# Nanobody mutations against an ACT domain-containing protein

The target was an ACT domain-containing protein from *Acuticoccus sediminis*.

Target sequence: MNIIRFLSQDPTDDVMKVLGCLRRMNFALHDLTVTPGGGGRFRVRLEYEPDGILSADTFVARVATFHGIESVAASVVGSEEATLVAAPACGMAATARGAARGG

Starting nanobody sequence: QVQLVETGGGLVQAGGSLRLSCVASGGTLSNYNVGWFRQAPGKERDFVAGILADDGSTYYQDSVKGRFTISRDNAKNTVYLQMNSLKPEDTAVYYCKARKPSPDIFERGPLVWGRGTLVTVSS

Structure prediction before any mutation:
């Protein structure tokens, strides 16, 4: 079981893009969690099973290229060790959207 | 369920070319994500190239980029692997794998492997 984590200021849009990618690669979704992370960002965590034609690394690399997705980390269940692909969206420091972000 | 047969393997000198074919029966391969994998003696099966059903996107292992090309001919129900500039380290049994994308994101579609075709690249 594999895990991908990332930060998002617009999780509705970003989660849809990531799930679309997961579906095209024929990976199975097992769990999806979105929680407030502070600073106008949400923490997103997916558990999935990567038994398709493509590798989990290919999926993670693709997600890391999506605009607006930050701090991508990958691990396996029972290990939270991260593979970071840092391509932070420019100008995102301290910016919050209008809705409350505390939780 | 679809069944897969690989053909086109053989002995070739380094620098040469081969084209492998993955021919499907019992179903339409165009609805499947298809990949080529290879297994050298004493090694695990390793990804080589893949082609997705929905938009035809292709993906390659770094060691074969620029040398190998995966393609699909829906009229012949066949996926090809064109292998150019072959090296001795490309020697392996090559397998075709197909998986139909599931409309249910919580499940994986059916999986089929072919039986493999041997490629030997002599120095």
């Amino acid at each position: 079981m594999n895990i991908i984590r990332f930060l998002s200021q617009d999780p509705t849009d970003d989660v849809m893009k990531v799930l679309g990618c997961l579906r095209r690669m024929n990976f199975a979704l097992h769990d999806l969690t979105v929680t407030p992370g502070g600073g106008g960002r949400f923490r997103v965590r997916l558990e999935y099973e990567p038994d398709g034609i493509l590798s989990a690394d290919t999926f993670v690399a693709r997600v890391a290229t999506f605009h607006g997705i930050e701090s991508v980390a990958a691990s396996v269940v029972g290990s939270e060790e991260a593979t970071l692909v840092a391509a932070p969206a420019c100008g995102m420091a301290a910016t919050a959207r209008g809705a409350a972000r505390g939780g | 369920q679809v069944q897969l047969v690989e053909t086109g393997g053989g002995l070739v000198q380094a620098g040469g070319s081969l084209r492998l074919s993955c021919v499907a029966s019992g179903g339409t391969l165009s609805n499947y994500n298809v990949g080529w994998f290879r297994q050298a003696p004493g090694k695990e099966r390793d990804f080589v190239a893949g082609i997705l059903a929905d938009d035809g996107s292709t993906y390659y292992q770094d060691s074969v980029k620029g040398r190998f090309t995966i393609s699909r001919d829906n009229a012949k129900n066949t996926v090809y692997l064109q292998m150019n500039s072959l090296k001795p380290e490309d020697t392996a049994v090559y397998y075709c794998k197909a998986r139909k994308p599931s409309p249910d994101i919580f499940e994986r579609g059916p999986l089929v492997w072919g039986r493999g075709t041997l490629v030997t690249v002599s120095s």

All structures and changes in binding were computed predictions, and none was checked by experiment.

## Gly50Asp, Arg99Ser and Arg108Pro

The mutant combining Gly50Asp in CDR2 with Arg99Ser and Arg108Pro in CDR3 scored below the starting design, which remained the parent. It could not be placed reliably on the target. Both arginines had formed salt bridges with target Asp51, so removing them while adding an acid may have spoiled the charge match.

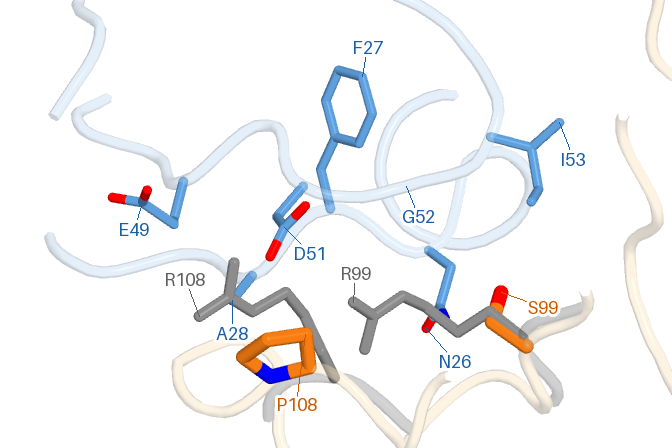
Arg108Pro and Arg99Ser overlaid on the parent's pose near target Asn26, Glu49 and Asp51, with old side chains gray, new ones orange and target residues blue. Only one of the repeated predictions is pictured each time, with dashes for its possible hydrogen bonds; the text counts only contacts that most of the models share.

## Pro101Ile

Pro101Ile in CDR3 was predicted to boost binding greatly, and this mutant became the parent. Proline had only grazed target Asn26, whereas isoleucine rested against it. Binder Asn33 and Arg108 gained hydrogen bonds to the backbones of target Met25 and Pro50, respectively. Removing proline's rigid ring may have let the loop settle.

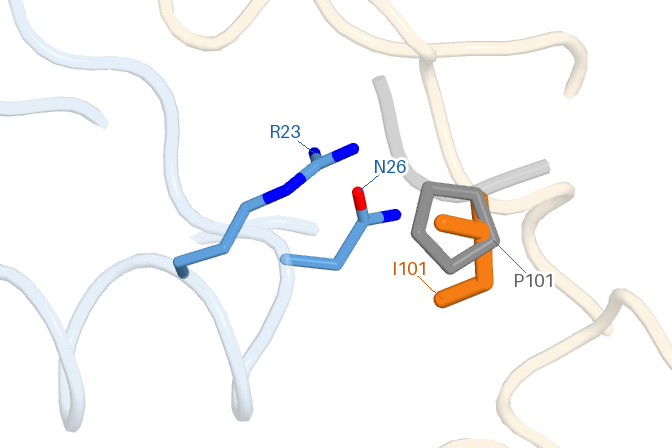
Pro101Ile beside target Arg23 and Asn26.

## Asn33Val, Tyr59Met and Ser102Asp

With Asn33Val, Tyr59Met and Ser102Asp, one in each CDR, the nanobody was far less likely to bind, by the model. No dependable complex emerged, and the parent was kept. Valine could not replace Asn33's hydrogen bond to target Met25, and methionine lacked the ring that had covered target Leu54 and Thr58. Any of the three mutations could have been responsible.

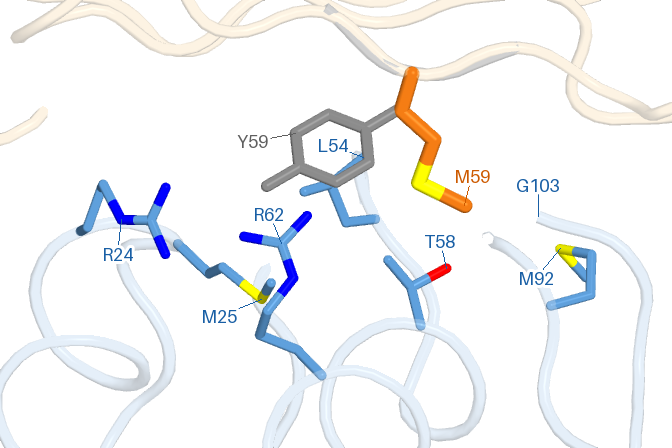
Tyr59Met overlaid on the parent's pose near target Met25, Leu54 and Thr58.

## Val34Phe, Ser102Ile and Ile105Tyr

Val34Phe in CDR1, with Ser102Ile and Ile105Tyr in CDR3, was predicted to diminish binding, and the set was dropped. Binder residue 34 stayed marginal to the interface. Tyr105 kept the backbone hydrogen bond with target Leu29 and leaned on target Arg23. Ile102, however, lost serine's backbone bonds to target Arg23 and Asn26, perhaps because its branched side chain crowded the loop.

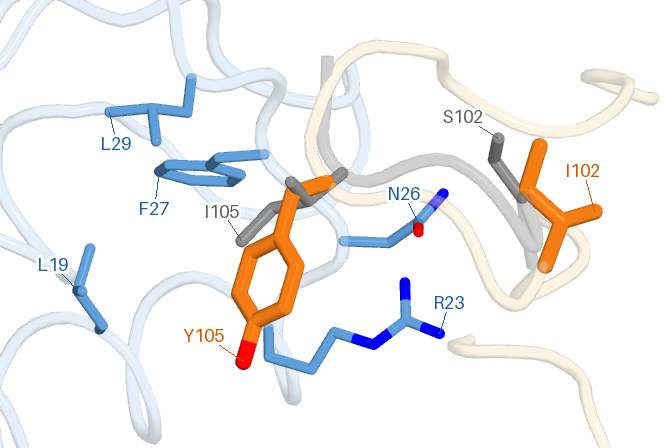
Ile105Tyr and Ser102Ile near target Arg23, Asn26 and Leu29.

## Asn33Tyr, Leu52Ile and Leu111Asn

Asn33Tyr (CDR1), Leu52Ile (CDR2) and Leu111Asn (CDR3) together scored far below the parent, with no trustworthy placement. Binder Asn33 had bonded to the backbone of target Met25, and Leu52 had lain against target Arg24, Met25 and Leu54, while binder Leu111 was peripheral. A bulky ring or altered branching may have disrupted that fit.

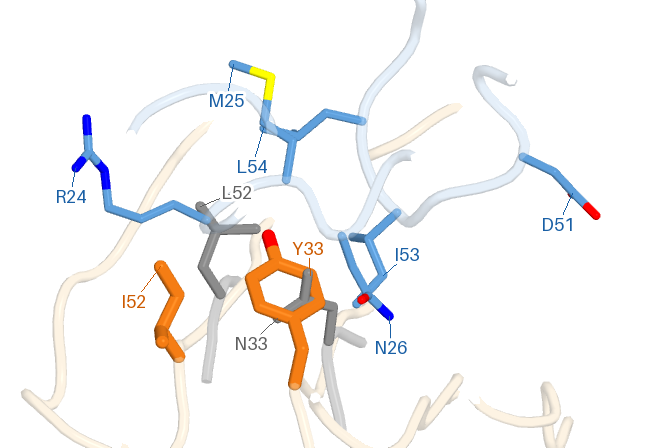
Asn33Tyr and Leu52Ile near target Arg24, Met25 and Leu54.

## Ile105Asp

By the model, Ile105Asp in CDR3 made binding far less likely. The parent's isoleucine had paired backbone to backbone with target Leu29, but the mutant's position was unresolved. Aspartate has the same backbone groups, so the likelier problem was a charge beside the target's nonpolar leucines.

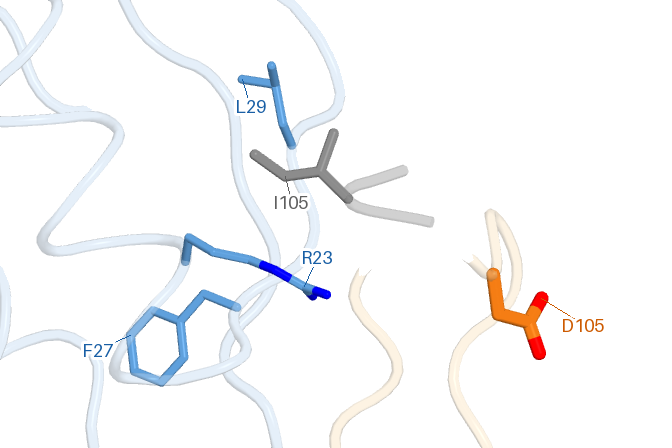
Ile105Asp overlaid on the parent's pose near target Arg23, Phe27 and Leu29.

## Arg108Gly

The CDR3 mutant Arg108Gly scored below the parent. Arginine had lain along target Ala28 and Asp51, formed a salt bridge with Glu49 and bonded to the Pro50 backbone. Glycine, lacking a side chain, merely brushed target Asn26 and Ala28. A new salt bridge from binder Asp54 to target Arg24 apparently did not compensate.

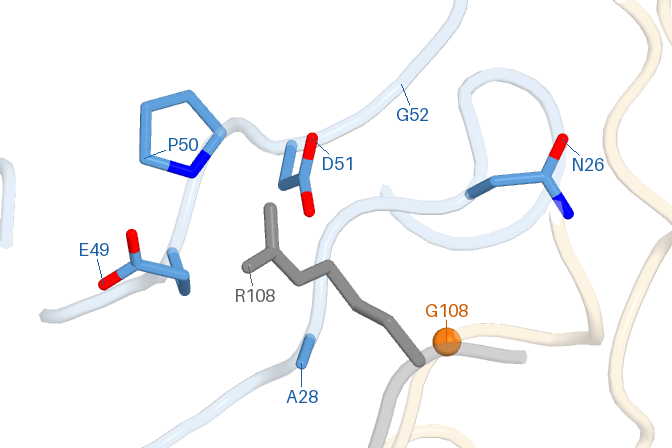
Arg108Gly near target Ala28, Glu49, Pro50 and Asp51.

## Ser30Asp, Ser102Gly and Leu111Ile

Ser30Asp in CDR1, with Ser102Gly and Leu111Ile in CDR3, scored above the parent, and all three were carried forward. Binder residues 30 and 111 made little or no contact before or after. Gly102 kept the backbone bonds to target Arg23 and Asn26. Nearby, the binder's Asp104 backbone gained a bond to target Arg23, and Ile105 nestled against target Leu19 and Arg23. Glycine may have let the loop sit closer, although its effect was not isolated.

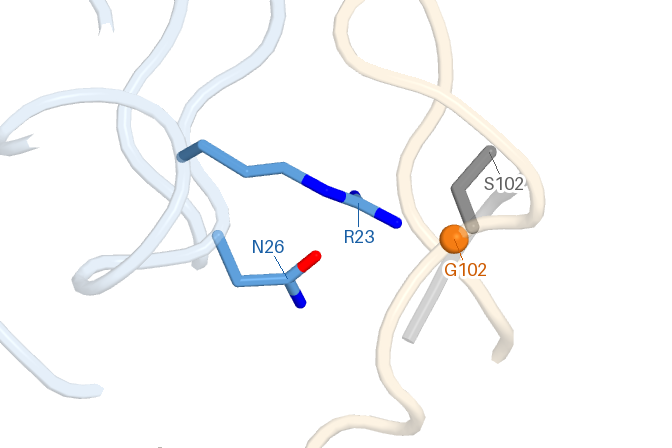
Ser102Gly beside target Arg23 and Asn26.

## Tyr59His, Ile105Ser and Phe106Met

A large drop in binding was predicted for Tyr59His in CDR2 with Ile105Ser and Phe106Met in CDR3, so the parent stayed. The mutant's binding geometry was uncertain. Binder Ile105 had contacted target Leu19, Leu22, Arg23 and Leu29, with binder Phe106 also covering Leu29. Small, polar serine probably suited this patch poorly, though the other mutations may have contributed.

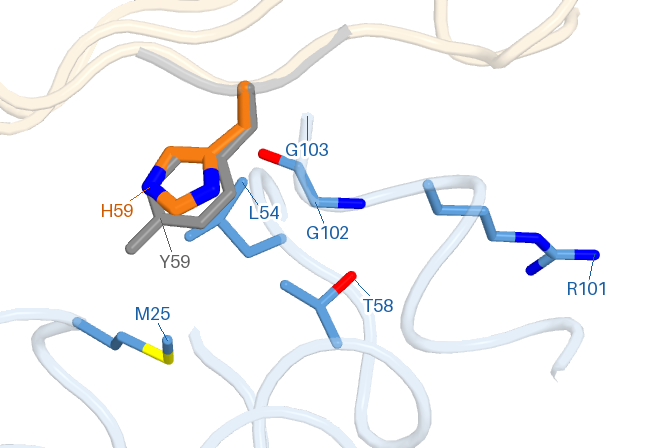
Tyr59His overlaid on the parent's pose near target Met25, Leu54 and Thr58.

## Gly35Ser, Asp54Tyr and Arg99Tyr

Gly35Ser (CDR1), Asp54Tyr (CDR2) and Arg99Tyr (CDR3) scored far below the parent and gave no reliable complex. Binder Asp54 had rested on target Arg24, while Arg99 had bonded to the backbone of target Asp51 and contacted Ile53, which binder Gly35 just reached. The bulkier or stiffer replacements may not have fitted.

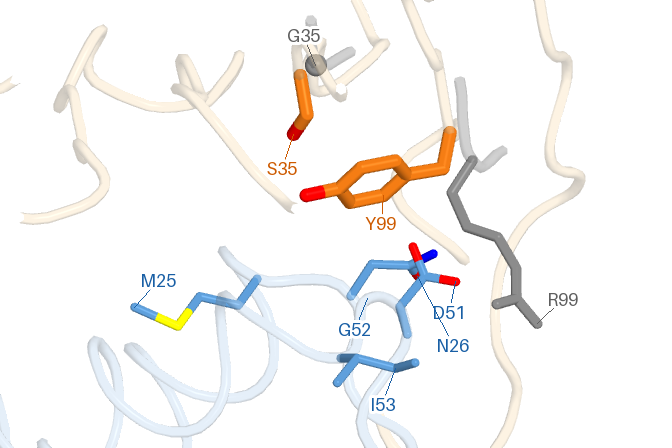
Arg99Tyr and Gly35Ser near target Asp51, Gly52 and Ile53.

## Leu52Arg, Thr58Asn and Lys100Asn

The model rated Leu52Arg and Thr58Asn in CDR2, plus Lys100Asn in CDR3, far less likely to bind and found no convincing arrangement. Binder Thr58 had been peripheral, and Lys100 had held target Asn26 through its backbone, as asparagine also could. Arginine at 52 was therefore the main suspect, bringing positive charge toward target Arg24 and the nonpolar Met25 and Leu54.

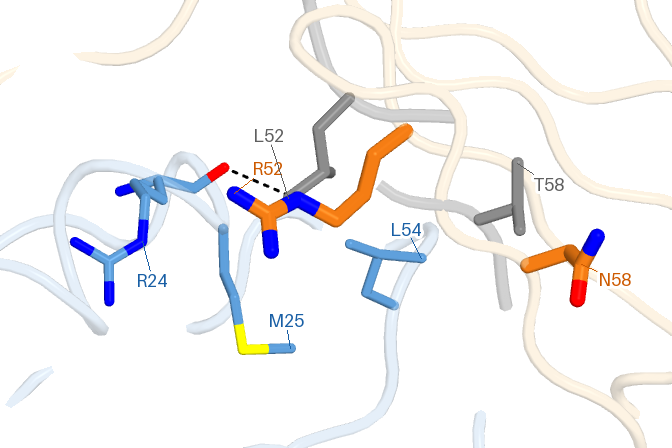
Leu52Arg and Thr58Asn near target Arg24, Met25 and Leu54.

## Glu107Trp

Glu107Trp in CDR3 was predicted to diminish binding sharply. Neither side chain did more than skim the target, so direct contacts did not explain the result. Elsewhere, despite some new salt bridges, binder Asn33 lost its bonds to target Met25 and Asp51, and framework Phe37 left target Ile53, suggesting an indirect effect.

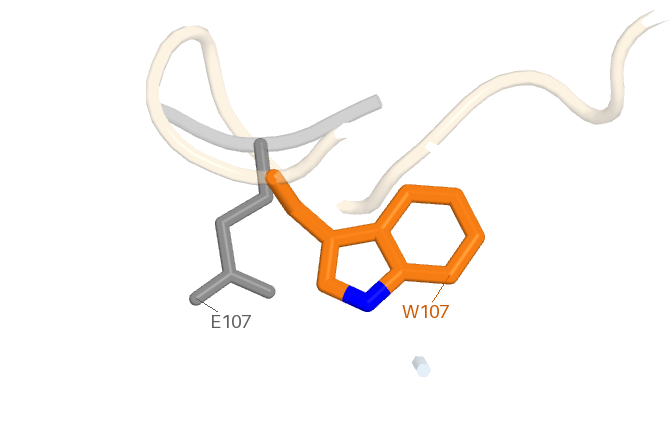
Glu107Trp with the parent overlaid on the mutant's pose and no target residue close enough to draw.

## Arg108His

Arg108His in CDR3 scored about level with the parent and was not adopted. Histidine kept arginine's contacts with target Ala28, Glu49 and Asp51 and its bond to the Pro50 backbone, adding bonds to the backbones of target Asn26, Ala28 and Glu49. Compared with glycine, this suggested that filling the site and donating hydrogen bonds mattered more than a full positive charge.

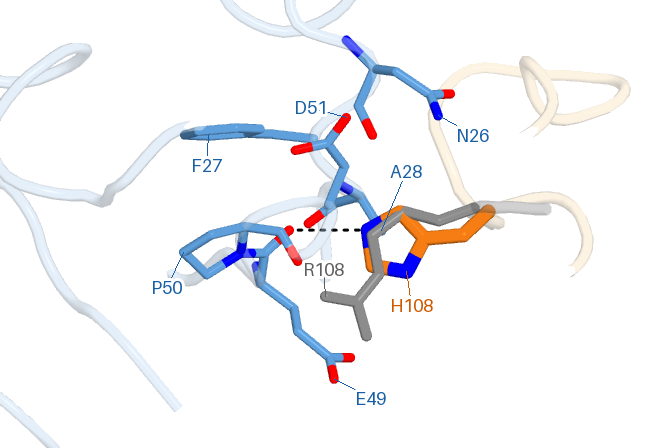
Arg108His near target Asn26, Ala28, Glu49 and Pro50.

## Gly35Arg, Gly102Thr and Phe106Ile

Combining Gly35Arg in CDR1 with Gly102Thr and Phe106Ile in CDR3 made binding far less likely, by the model. Arg35 gained a salt bridge with target Asp51, but the nanobody shifted. Thr102 lost the backbone bonds to target Arg23 and Asn26, and Ile106 scarcely reached target Leu29. The new charge pair apparently could not offset the wider disruption.

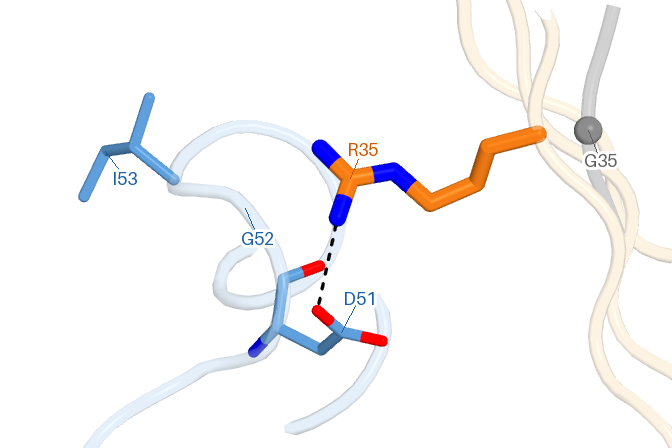
Gly35Arg beside target Asp51, Gly52 and Ile53.

## Gly102Phe

On its own, Gly102Phe in CDR3 scored far below the parent. Glycine had hydrogen-bonded through its backbone to target Arg23 and Asn26, whereas the mutant had no well-defined placement. Such a close approach probably left no room for a ring.

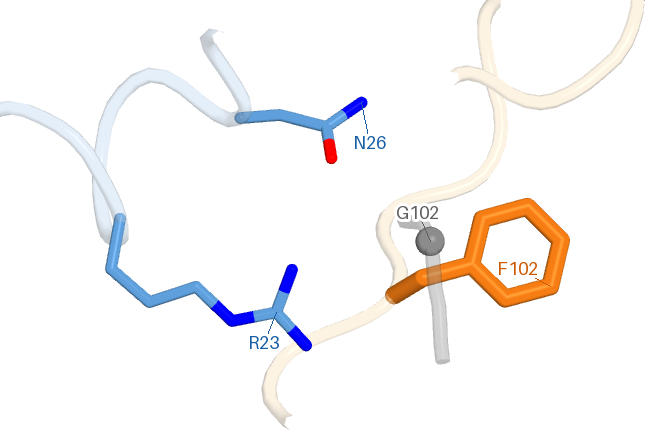
Gly102Phe overlaid on the parent's pose near target Arg23 and Asn26.

## Tyr59Asn

Predicted binding was essentially unchanged by Tyr59Asn in CDR2, and tyrosine was retained. Its ring had spanned target Met25, Leu54, Thr58 and the target's own Gly102. Asparagine still met target Leu54 and hydrogen-bonded to Thr58, perhaps trading buried surface for a polar bond.

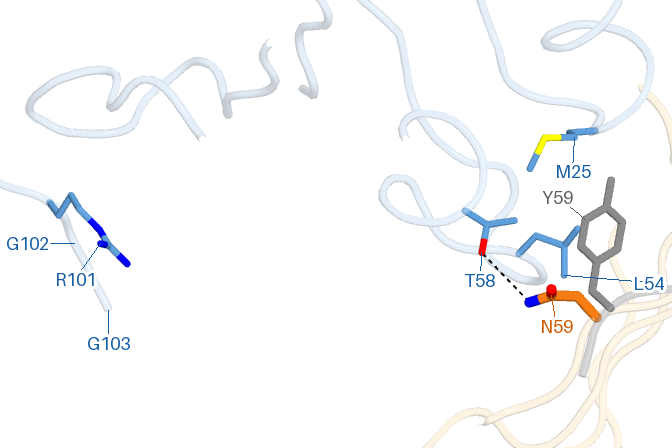
Tyr59Asn near target Met25, Leu54 and Thr58.

## Asp54Ser

Asp54Ser in CDR2 was predicted to boost binding and gave the new parent. Aspartate had simply lain against target Arg24. Serine kept that contact and added a hydrogen bond to the arginine's backbone, so a small hydroxyl seemed to serve better here than an opposite charge.

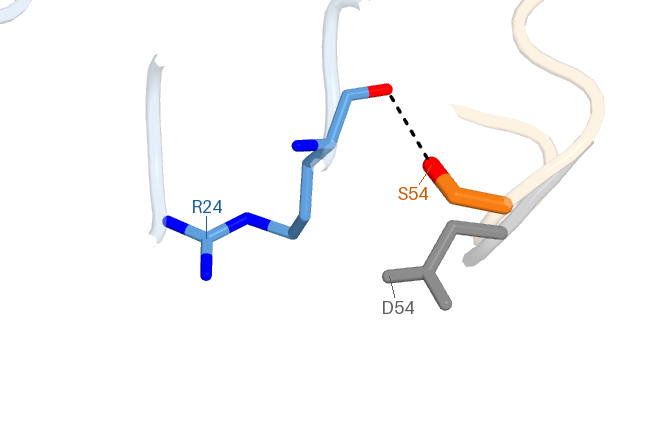
Asp54Ser beside target Arg24.

## Leu52Asp, Ser54Asp and Ile105Leu

Leu52Asp and Ser54Asp in CDR2, with Ile105Leu in CDR3, scored far below the parent. Asp52 gave up leucine's close fit with target Met25 and Leu54, and framework Phe47 also lost Leu54. Asp54 exchanged the bond to target Arg24's backbone for a salt bridge. Leu105 kept its backbone pairing but no longer nestled among target Leu19, Leu22 and Leu29. Both nonpolar patches were thus less well covered, a plausible cause.

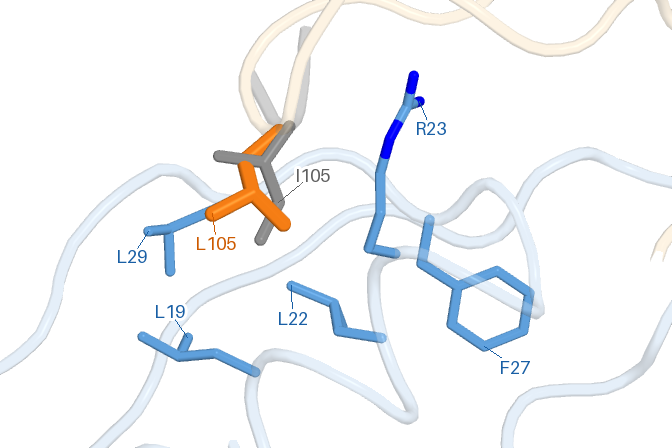
Ile105Leu near target Leu19, Leu22, Arg23 and Leu29.

## Ser54Thr, Arg99Thr and Ile105Leu

Ser54Thr in CDR2, with Arg99Thr and Ile105Leu in CDR3, was predicted to diminish binding greatly, and the parent stood. The threonines preserved the bonds to the backbones of target Arg24 and Asp51. However, binder residues 99 and 33 lost target Ile53, and Leu105 again lost the snug fit among the target's leucines. Hydrogen bonds seemed insufficient without the surrounding packing.

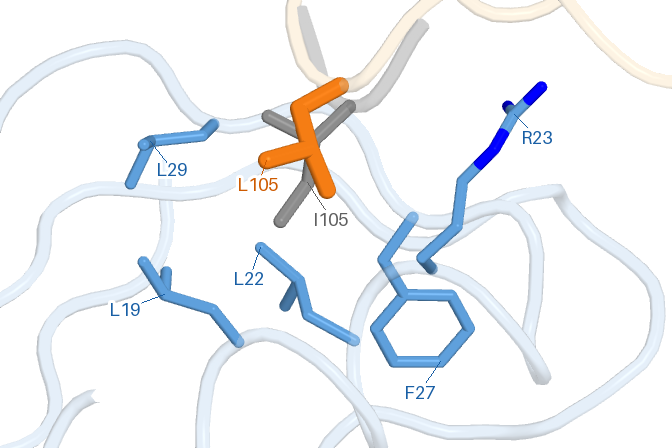
Ile105Leu beside target Leu19, Leu22, Phe27 and Leu29.

## The final design

The best design carried Ser30Asp, Asp54Ser, Pro101Ile, Ser102Gly and Leu111Ile. It scored far above the start, with a confidently predicted interface.

Final sequence: QVQLVETGGGLVQAGGSLRLSCVASGGTLDNYNVGWFRQAPGKERDFVAGILASDGSTYYQDSVKGRFTISRDNAKNTVYLQMNSLKPEDTAVYYCKARKIGPDIFERGPIVWGRGTLVTVSS

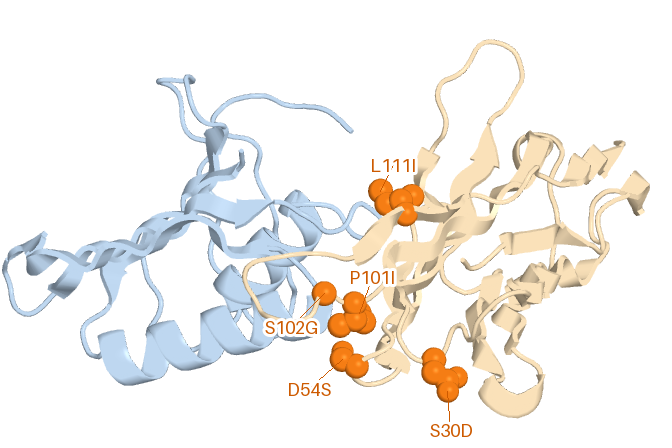
The final complex, with the target pale blue, the binder pale orange and the side chains that differ from the start as orange spheres.

## What the target wanted from a binder

The predictions favored a CDR3 lying close to the target, with backbone bonds from binder residues 100, 102, 104 and 105 to target Arg23, Asn26 and Leu29. Isoleucine was preferred over proline at 101, a tiny residue at 102, and isoleucine at 105, beside Phe106, against the target's leucines.

Around target Ile53 and Leu54, the predictions favored keeping the nonpolar cover of binder Phe37, Phe47 and Leu52, with binder Asn33, Lys97 and Arg99 supplying hydrogen bonds. Binder position 54 did best with serine, 108 accepted arginine or histidine, and 59 accepted tyrosine or asparagine.

Single mutations argued against a bulky ring at 102, an acid at 105, tryptophan at 107 and glycine at 108. Combined mutants argued, less certainly, against charge at 52, leucine at 105 and replacing Asn33 or Arg99. New salt bridges did not rescue predicted binding when close packing or backbone hydrogen bonds were lost.